Q: How does a binder grip a surface where exposed hydrophobic side chains lie beside a cluster of acids?

A: It has to cover the greasy patch without leaving buried charges unpaired. That is the problem on this DUF5615 domain-containing protein from Chloroflexota. All binding effects here are estimated from computed structures, with no experimental test.

Q: The target sequence is: MEPTLFIRLYIDEDVHESVAMALRRRGYDVLNAREANQRGLSDAEQLAYAAAEGRTLFSFNAADYIALHMTYLAQGREHAGIVISKQIPISETVHRLLTLLDQVSADEIRNQLRWLPSL

The starting 91-residue minibinder, our first incumbent, is: NNIIYELFEELLEIRKKVKKDNKKARRAFLRLMRYLKRAMSKSIKGNVDLDELYKKYEDVKKALKESGEDELAKDLEDVMKEFKKKVKEAQ

Computed backbone of the complex, before any changes:
């Protein structure tokens, strides 16, 4: 079992699958909705799945996940972190996610919602 | 392998004590721990490069001292001294 120190990503259905593949090629623990058999699920169901698996969720659907995060806070529910971004090109998404994965630990992002940092 | 695994667990306990706002030390620790995790996962021909390990350790120690976490820097140093001793004994 991998330690809980390192972020394990879950990439939402609305993100191109090549992002997950590029990160995995670099040795990071990344799963997308298709690989998890979670296609066609609501944003609430996606977040619940990611939280149950101890995975930090990444999505371009900022408004819905901001609302869900606020709901989780009000209900005292936990998640393994949410990272949101505006729509940006695949290569830039990969670069920014690599920076995040190299600088932020799983314990630092637990129960937080953050915008994907710029380079 | 057992020596590397023990080191990882000892370092993890020290990292838990680093102040949450000490980003430089926490990032240096994350880099050291990631290096060790890769060494534990890839034990084929990729033995631990001790020079690289010690370089990353020195980065963590420096970051801890610069941020005033001298007690943790001492704890880290003690763990690494014991590790170095075990490595010598295994040679």

The first trial changes arginine 26 to asparagine and arginine 38 to isoleucine, in the binder's second helix. What happens?

A: Binder Arg26 forms salt bridges with target Asp107 and Glu108, while Arg38 grazes the target's Arg26 and Tyr28. The variant is expected to be a weaker binder. Asn26 only brushes Glu108, so lost charge pairing is a likely cause.

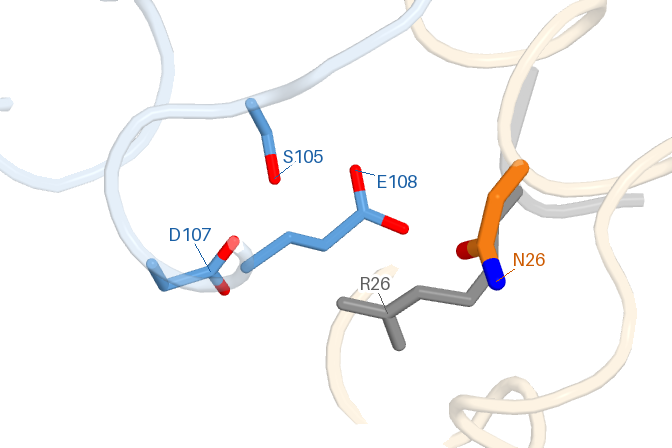
Arginine 26 (gray) to asparagine (orange), with target Ser105, Asp107 and Glu108 (blue). Only one of the repeated predictions is pictured each time, with dashes for its possible hydrogen bonds; the description keeps to bonds found in a majority of the models.

Q: What about arginine 15 to serine and lysine 20 to tyrosine?

A: In the first helix, Arg15 touches target Leu5, hydrogen-bonds to Ser105 and pairs with Asp107 and Glu108; loop residue Lys20 has no lasting contact. A far weaker binder is expected, with no reliable pose. Serine probably cannot replace arginine's reach and charge.

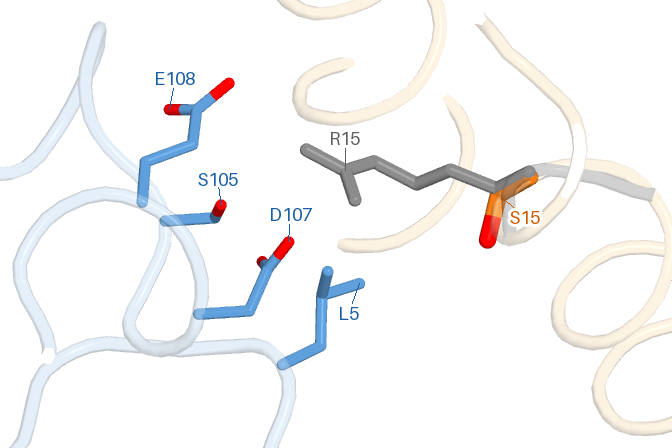
Arginine 15 to serine, overlaid on the earlier pose, with target Leu5, Ser105, Asp107 and Glu108.

Q: And methionine 33 to asparagine with lysine 37 to tyrosine?

A: These second-helix residues rest on target Leu5 and Phe6, respectively. This design is expected to be a stronger binder and becomes the incumbent. Asn33 still meets Leu5, while Tyr37 covers target Pro3 and Phe6. The ring's broader packing may help, though neither substitution is isolated.

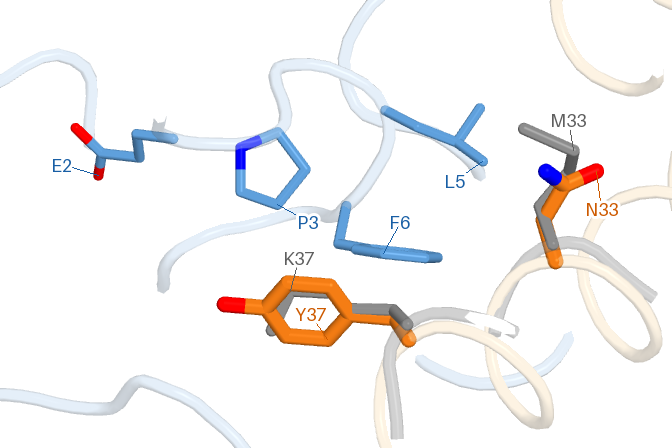
Lysine 37 to tyrosine and methionine 33 to asparagine, with target Pro3, Leu5 and Phe6.

Q: Isoleucine 4 to leucine and serine 41 to lysine?

A: Neither residue, in the first and second helix respectively, steadily touches the target. The expectation is a stronger binder, so both substitutions stay. The replacements make no steady contact either, leaving the gain unexplained.

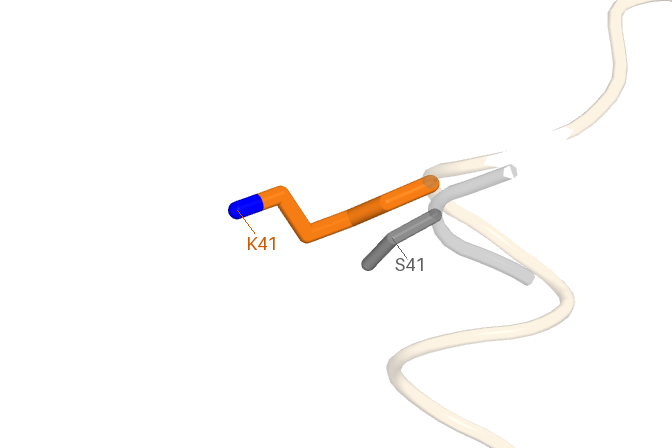
Serine 41 to lysine, with no target residue close enough to draw.

Q: How about arginine 34 to leucine and tyrosine 37 to phenylalanine?

A: Second-helix Arg34 lies against target Phe6 and Tyr28 and hydrogen-bonds to the Leu101 backbone; Tyr37 covers Pro3 and Phe6. This is expected to be a much weaker binder and cannot be placed confidently. Losing polar groups at either position might matter.

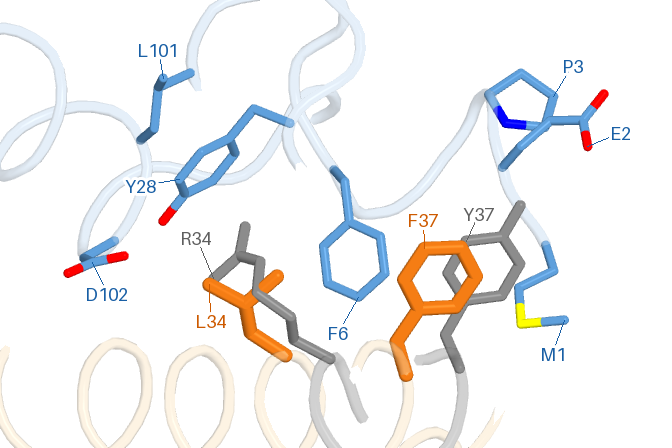
Arginine 34 to leucine and tyrosine 37 to phenylalanine, near target Phe6, Tyr28 and Leu101.

Q: Arginine 26 to lysine with tyrosine 37 to leucine?

A: Binder Arg26 bridges to Asp107 and Glu108, and Tyr37 spans Pro3 and Phe6. A far weaker binder is expected. Lys26 merely grazes Glu108, and both Leu37 and binder Phe8 miss Pro3. Charge and greasiness apparently need a suitable shape too.

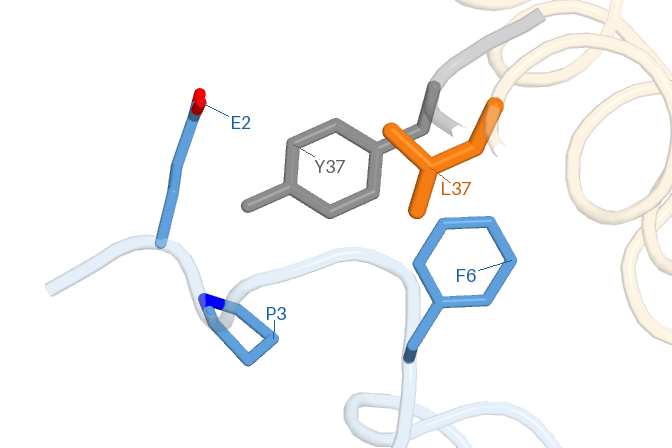
Tyrosine 37 to leucine, beside target Glu2, Pro3 and Phe6.

Q: Arginine 27 to phenylalanine and arginine 38 to glutamate?

A: Second-helix Arg27 leans on target Gln103, while Arg38 now hydrogen-bonds to the backbone of target Arg26. The pair is expected to give a far weaker binder, without a dependable pose. Glutamate cannot donate that hydrogen bond, and losing positive charge may hurt near the target's acids.

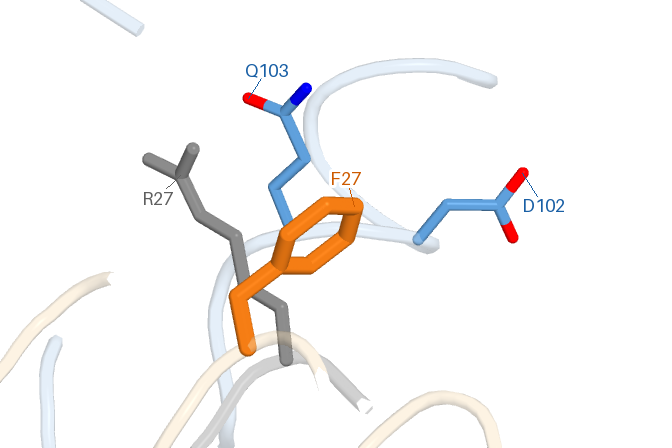
Arginine 27 to phenylalanine, beside target Asp102 and Gln103.

Q: What of phenylalanine 8 to tyrosine and arginine 15 to lysine?

A: First-helix Phe8 contacts target Pro3 and Phe6; Arg15 engages Leu5, Ser105, Asp107 and Glu108. Though conservative, these substitutions are expected to make a much weaker binder. No trustworthy pose emerges, so blaming the added hydroxyl or lost guanidinium is guesswork.

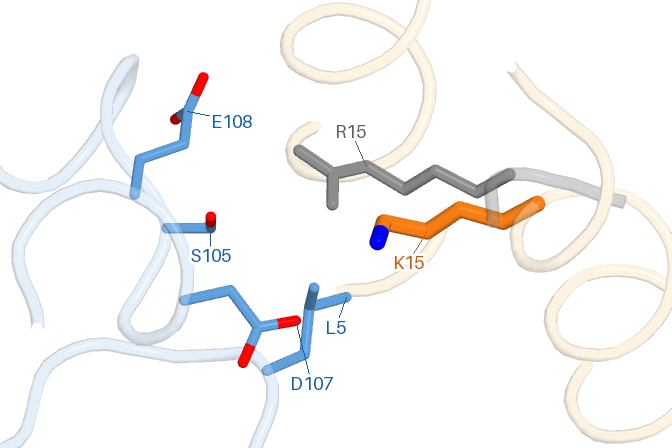
Arginine 15 to lysine, with target Leu5, Ser105, Asp107 and Glu108.

Q: Arginine 27 to valine and leucine 30 to methionine?

A: Arg27 touches Gln103, and second-helix Leu30 nestles among target Leu5, Phe6, Gln103, Val104 and Ser105. The expected result is a far weaker binder. Both replacements reach target Asp102, but Met30 loses Gln103 and Val104, and binder Arg15 and Arg26 release Asp107. Altered central packing may disturb the neighboring salt bridges.

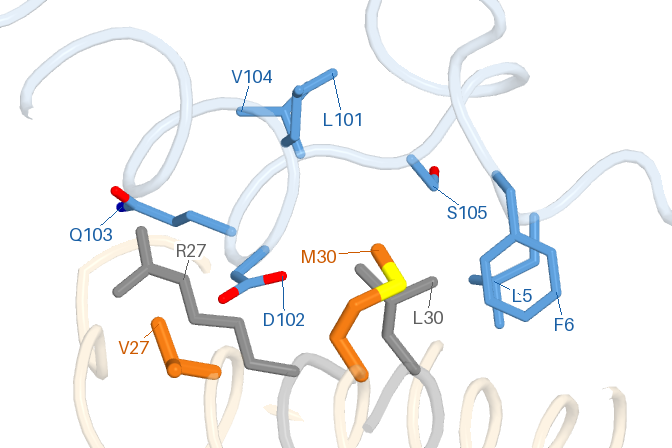
Leucine 30 to methionine and arginine 27 to valine, near target Leu5, Phe6, Asp102 and Gln103.

Q: Asparagine 33 to methionine and tyrosine 37 to lysine?

A: Asn33 touches Leu5, and Tyr37 touches Pro3 and Phe6. Restoring the original residues is expected to give a weaker binder. Met33 keeps Leu5 and Lys37 keeps Phe6, but Pro3 contacts disappear, again suggesting that covering it helps.

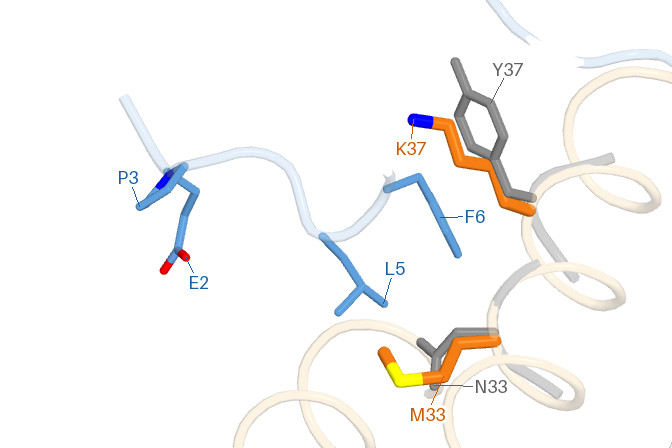
Tyrosine 37 to lysine and asparagine 33 to methionine, with target Pro3, Leu5 and Phe6.

Q: How do leucine 30 to phenylalanine and arginine 34 to tryptophan fare?

A: Leu30 sits between the target's Leu5 and Gln103 segments; Arg34 meets Phe6, Tyr28 and Leu101. A much weaker binder is expected, with no reliable placement. Two bulky rings may overcrowd the center.

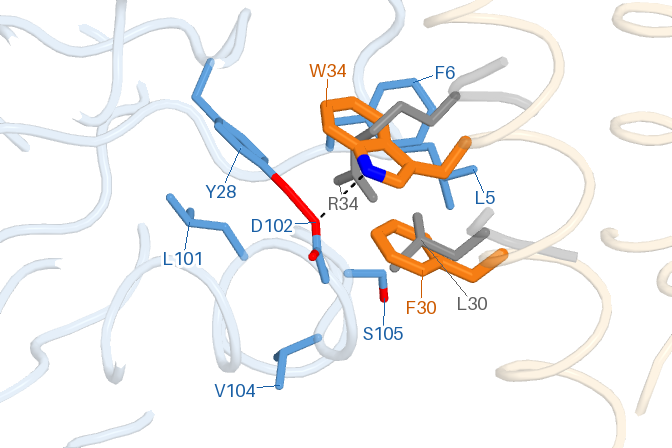
Leucine 30 to phenylalanine and arginine 34 to tryptophan, near target Leu5, Phe6 and Tyr28.

Q: Asparagine 33 to alanine with tyrosine 37 to lysine?

A: The outgoing pair covers Pro3, Leu5 and Phe6. This variant is expected to be a far weaker binder. Both replacements touch only Phe6, and binder Arg31 loses its salt bridge to Asp102. Alongside Lys37, alanine fares worse than methionine, perhaps because it misses Leu5.

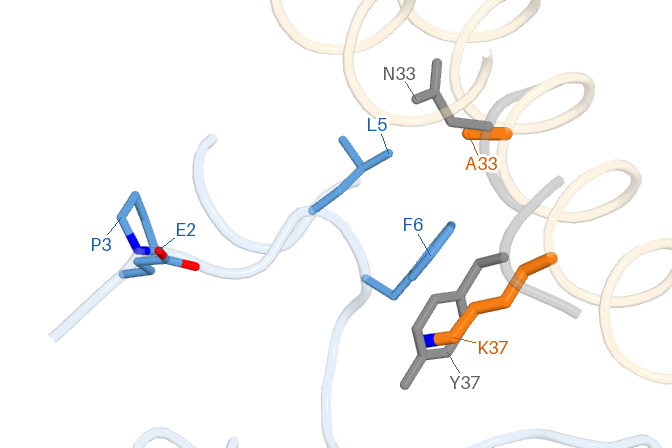
Tyrosine 37 to lysine and asparagine 33 to alanine, with target Pro3, Leu5 and Phe6.

Q: Asparagine 33 to methionine with tyrosine 37 to proline?

A: The same three target contacts are involved. Expect a far weaker binder, lacking a credible pose. Proline probably distorts the helix, besides removing the aromatic ring.

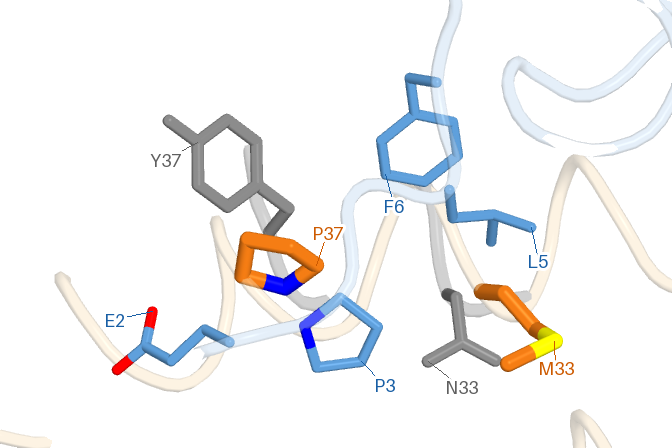
Tyrosine 37 to proline and asparagine 33 to methionine, with target Pro3, Leu5 and Phe6.

Q: Tyrosine 37 to serine and arginine 38 to leucine?

A: Tyr37 covers Pro3 and Phe6, and Arg38 bonds to the target's Arg26 backbone. The design is expected to be a weaker binder. Leu38 meets target Gly27, but Ser37 retains only Phe6, plausibly being too small to span the patch.

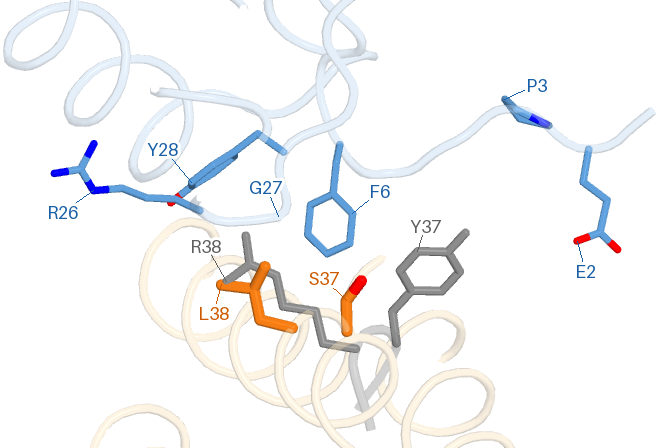
Tyrosine 37 to serine and arginine 38 to leucine, near target Pro3, Phe6 and Gly27.

Q: Leucine 12 to aspartate and arginine 38 to lysine?

A: First-helix Leu12 rests against target Leu5, while Arg38 makes that backbone bond. A much weaker binder is expected. Both replacements only skim those partners, and Arg15 loses its bonds to Ser105 and Glu108. A carboxylate probably suits hydrophobic Leu5 poorly.

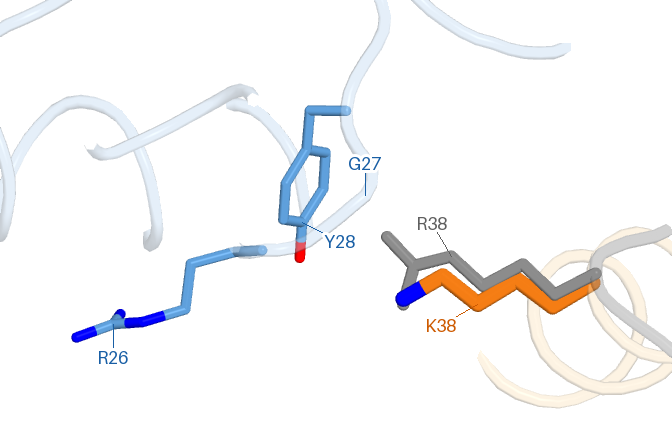
Arginine 38 to lysine, beside target Arg26, Gly27 and Tyr28.

Q: Asparagine 33 to lysine and tyrosine 37 to methionine?

A: Asn33 sits on Leu5, and Tyr37 on Pro3 and Phe6. This is expected to be a far weaker binder, with no convincing pose. A charge beside Leu5 or the missing ring could be responsible.

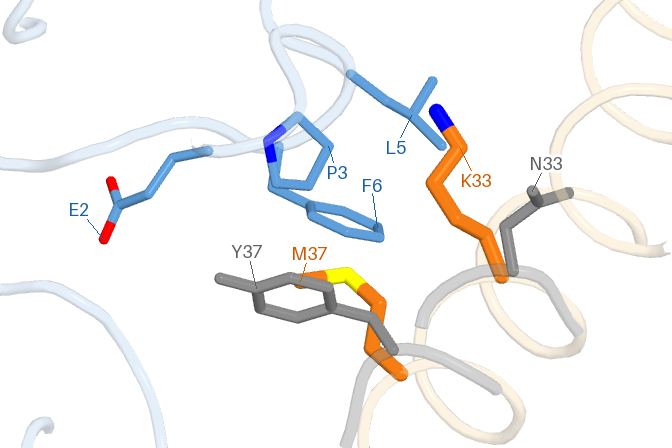
Tyrosine 37 to methionine and asparagine 33 to lysine, overlaid on the earlier pose, with target Pro3, Leu5 and Phe6.

Q: Arginine 34 to phenylalanine and arginine 38 to leucine?

A: Both arginines hydrogen-bond to target backbone, and Arg34 also contacts Phe6 and Tyr28. The variant is expected to be a stronger binder and becomes the incumbent. Phe34 lies against target Phe6, Gly27 and Tyr28, while Leu38 grazes target Arg26 and Gly27. Aromatic packing may outweigh the lost hydrogen bonds, including Arg15's to Ser105. Neither substitution is isolated, however, and the leucine and tryptophan at 34 also come with second changes.

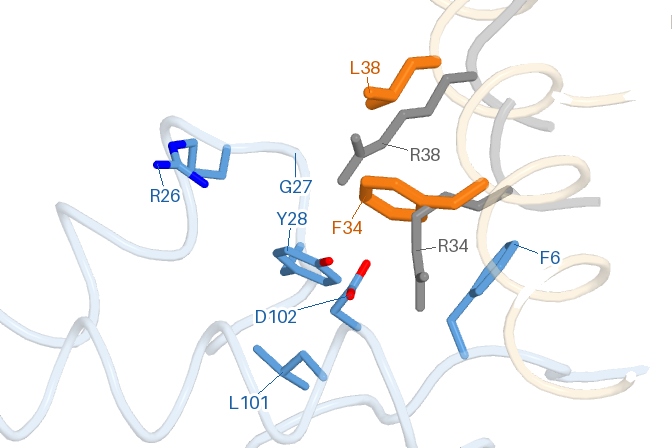
Arginine 34 to phenylalanine and arginine 38 to leucine, near target Phe6, Gly27 and Tyr28.

Q: Which design is best overall?

A: This incumbent, which is expected to be a far stronger binder than the start and has a confidently predicted interface. It carries Leu4, Asn33, Phe34, Tyr37, Leu38 and Lys41.

Its sequence is: NNILYELFEELLEIRKKVKKDNKKARRAFLRLNFYLYLAMKKSIKGNVDLDELYKKYEDVKKALKESGEDELAKDLEDVMKEFKKKVKEAQ

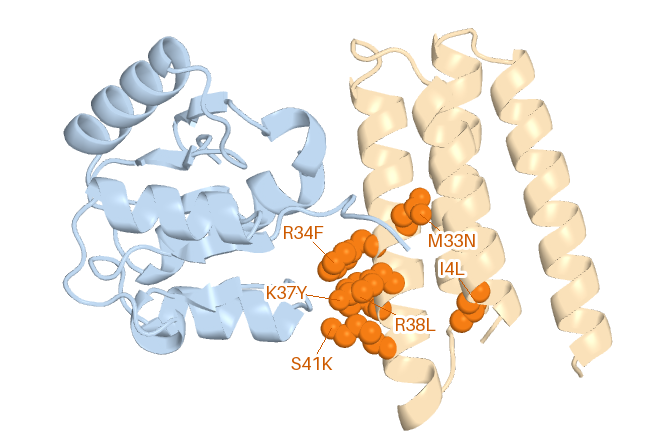
The final complex, with the target pale blue, the binder pale orange and substituted side chains as orange spheres.

Q: So what does this target want from a binder?

A: The predictions favor hydrophobic cover for target Leu5 and Phe6, supplied by binder Phe8, Leu12 and a central Leu30, with aromatic Phe34 and Tyr37 extending it and neutral Asn33 reaching Leu5. Around that core they favor arginines: binder 15 and 26 facing the Asp107 and Glu108 cluster, 31 pairing with Asp102, and 27 against Gln103.

They disfavor shortening arginines 15 and 26, even to lysine, putting charge beside Leu5, crowding position 30, adding acid at 38 or replacing Tyr37. Because substitutions come in pairs, these preferences for individual positions remain inferences.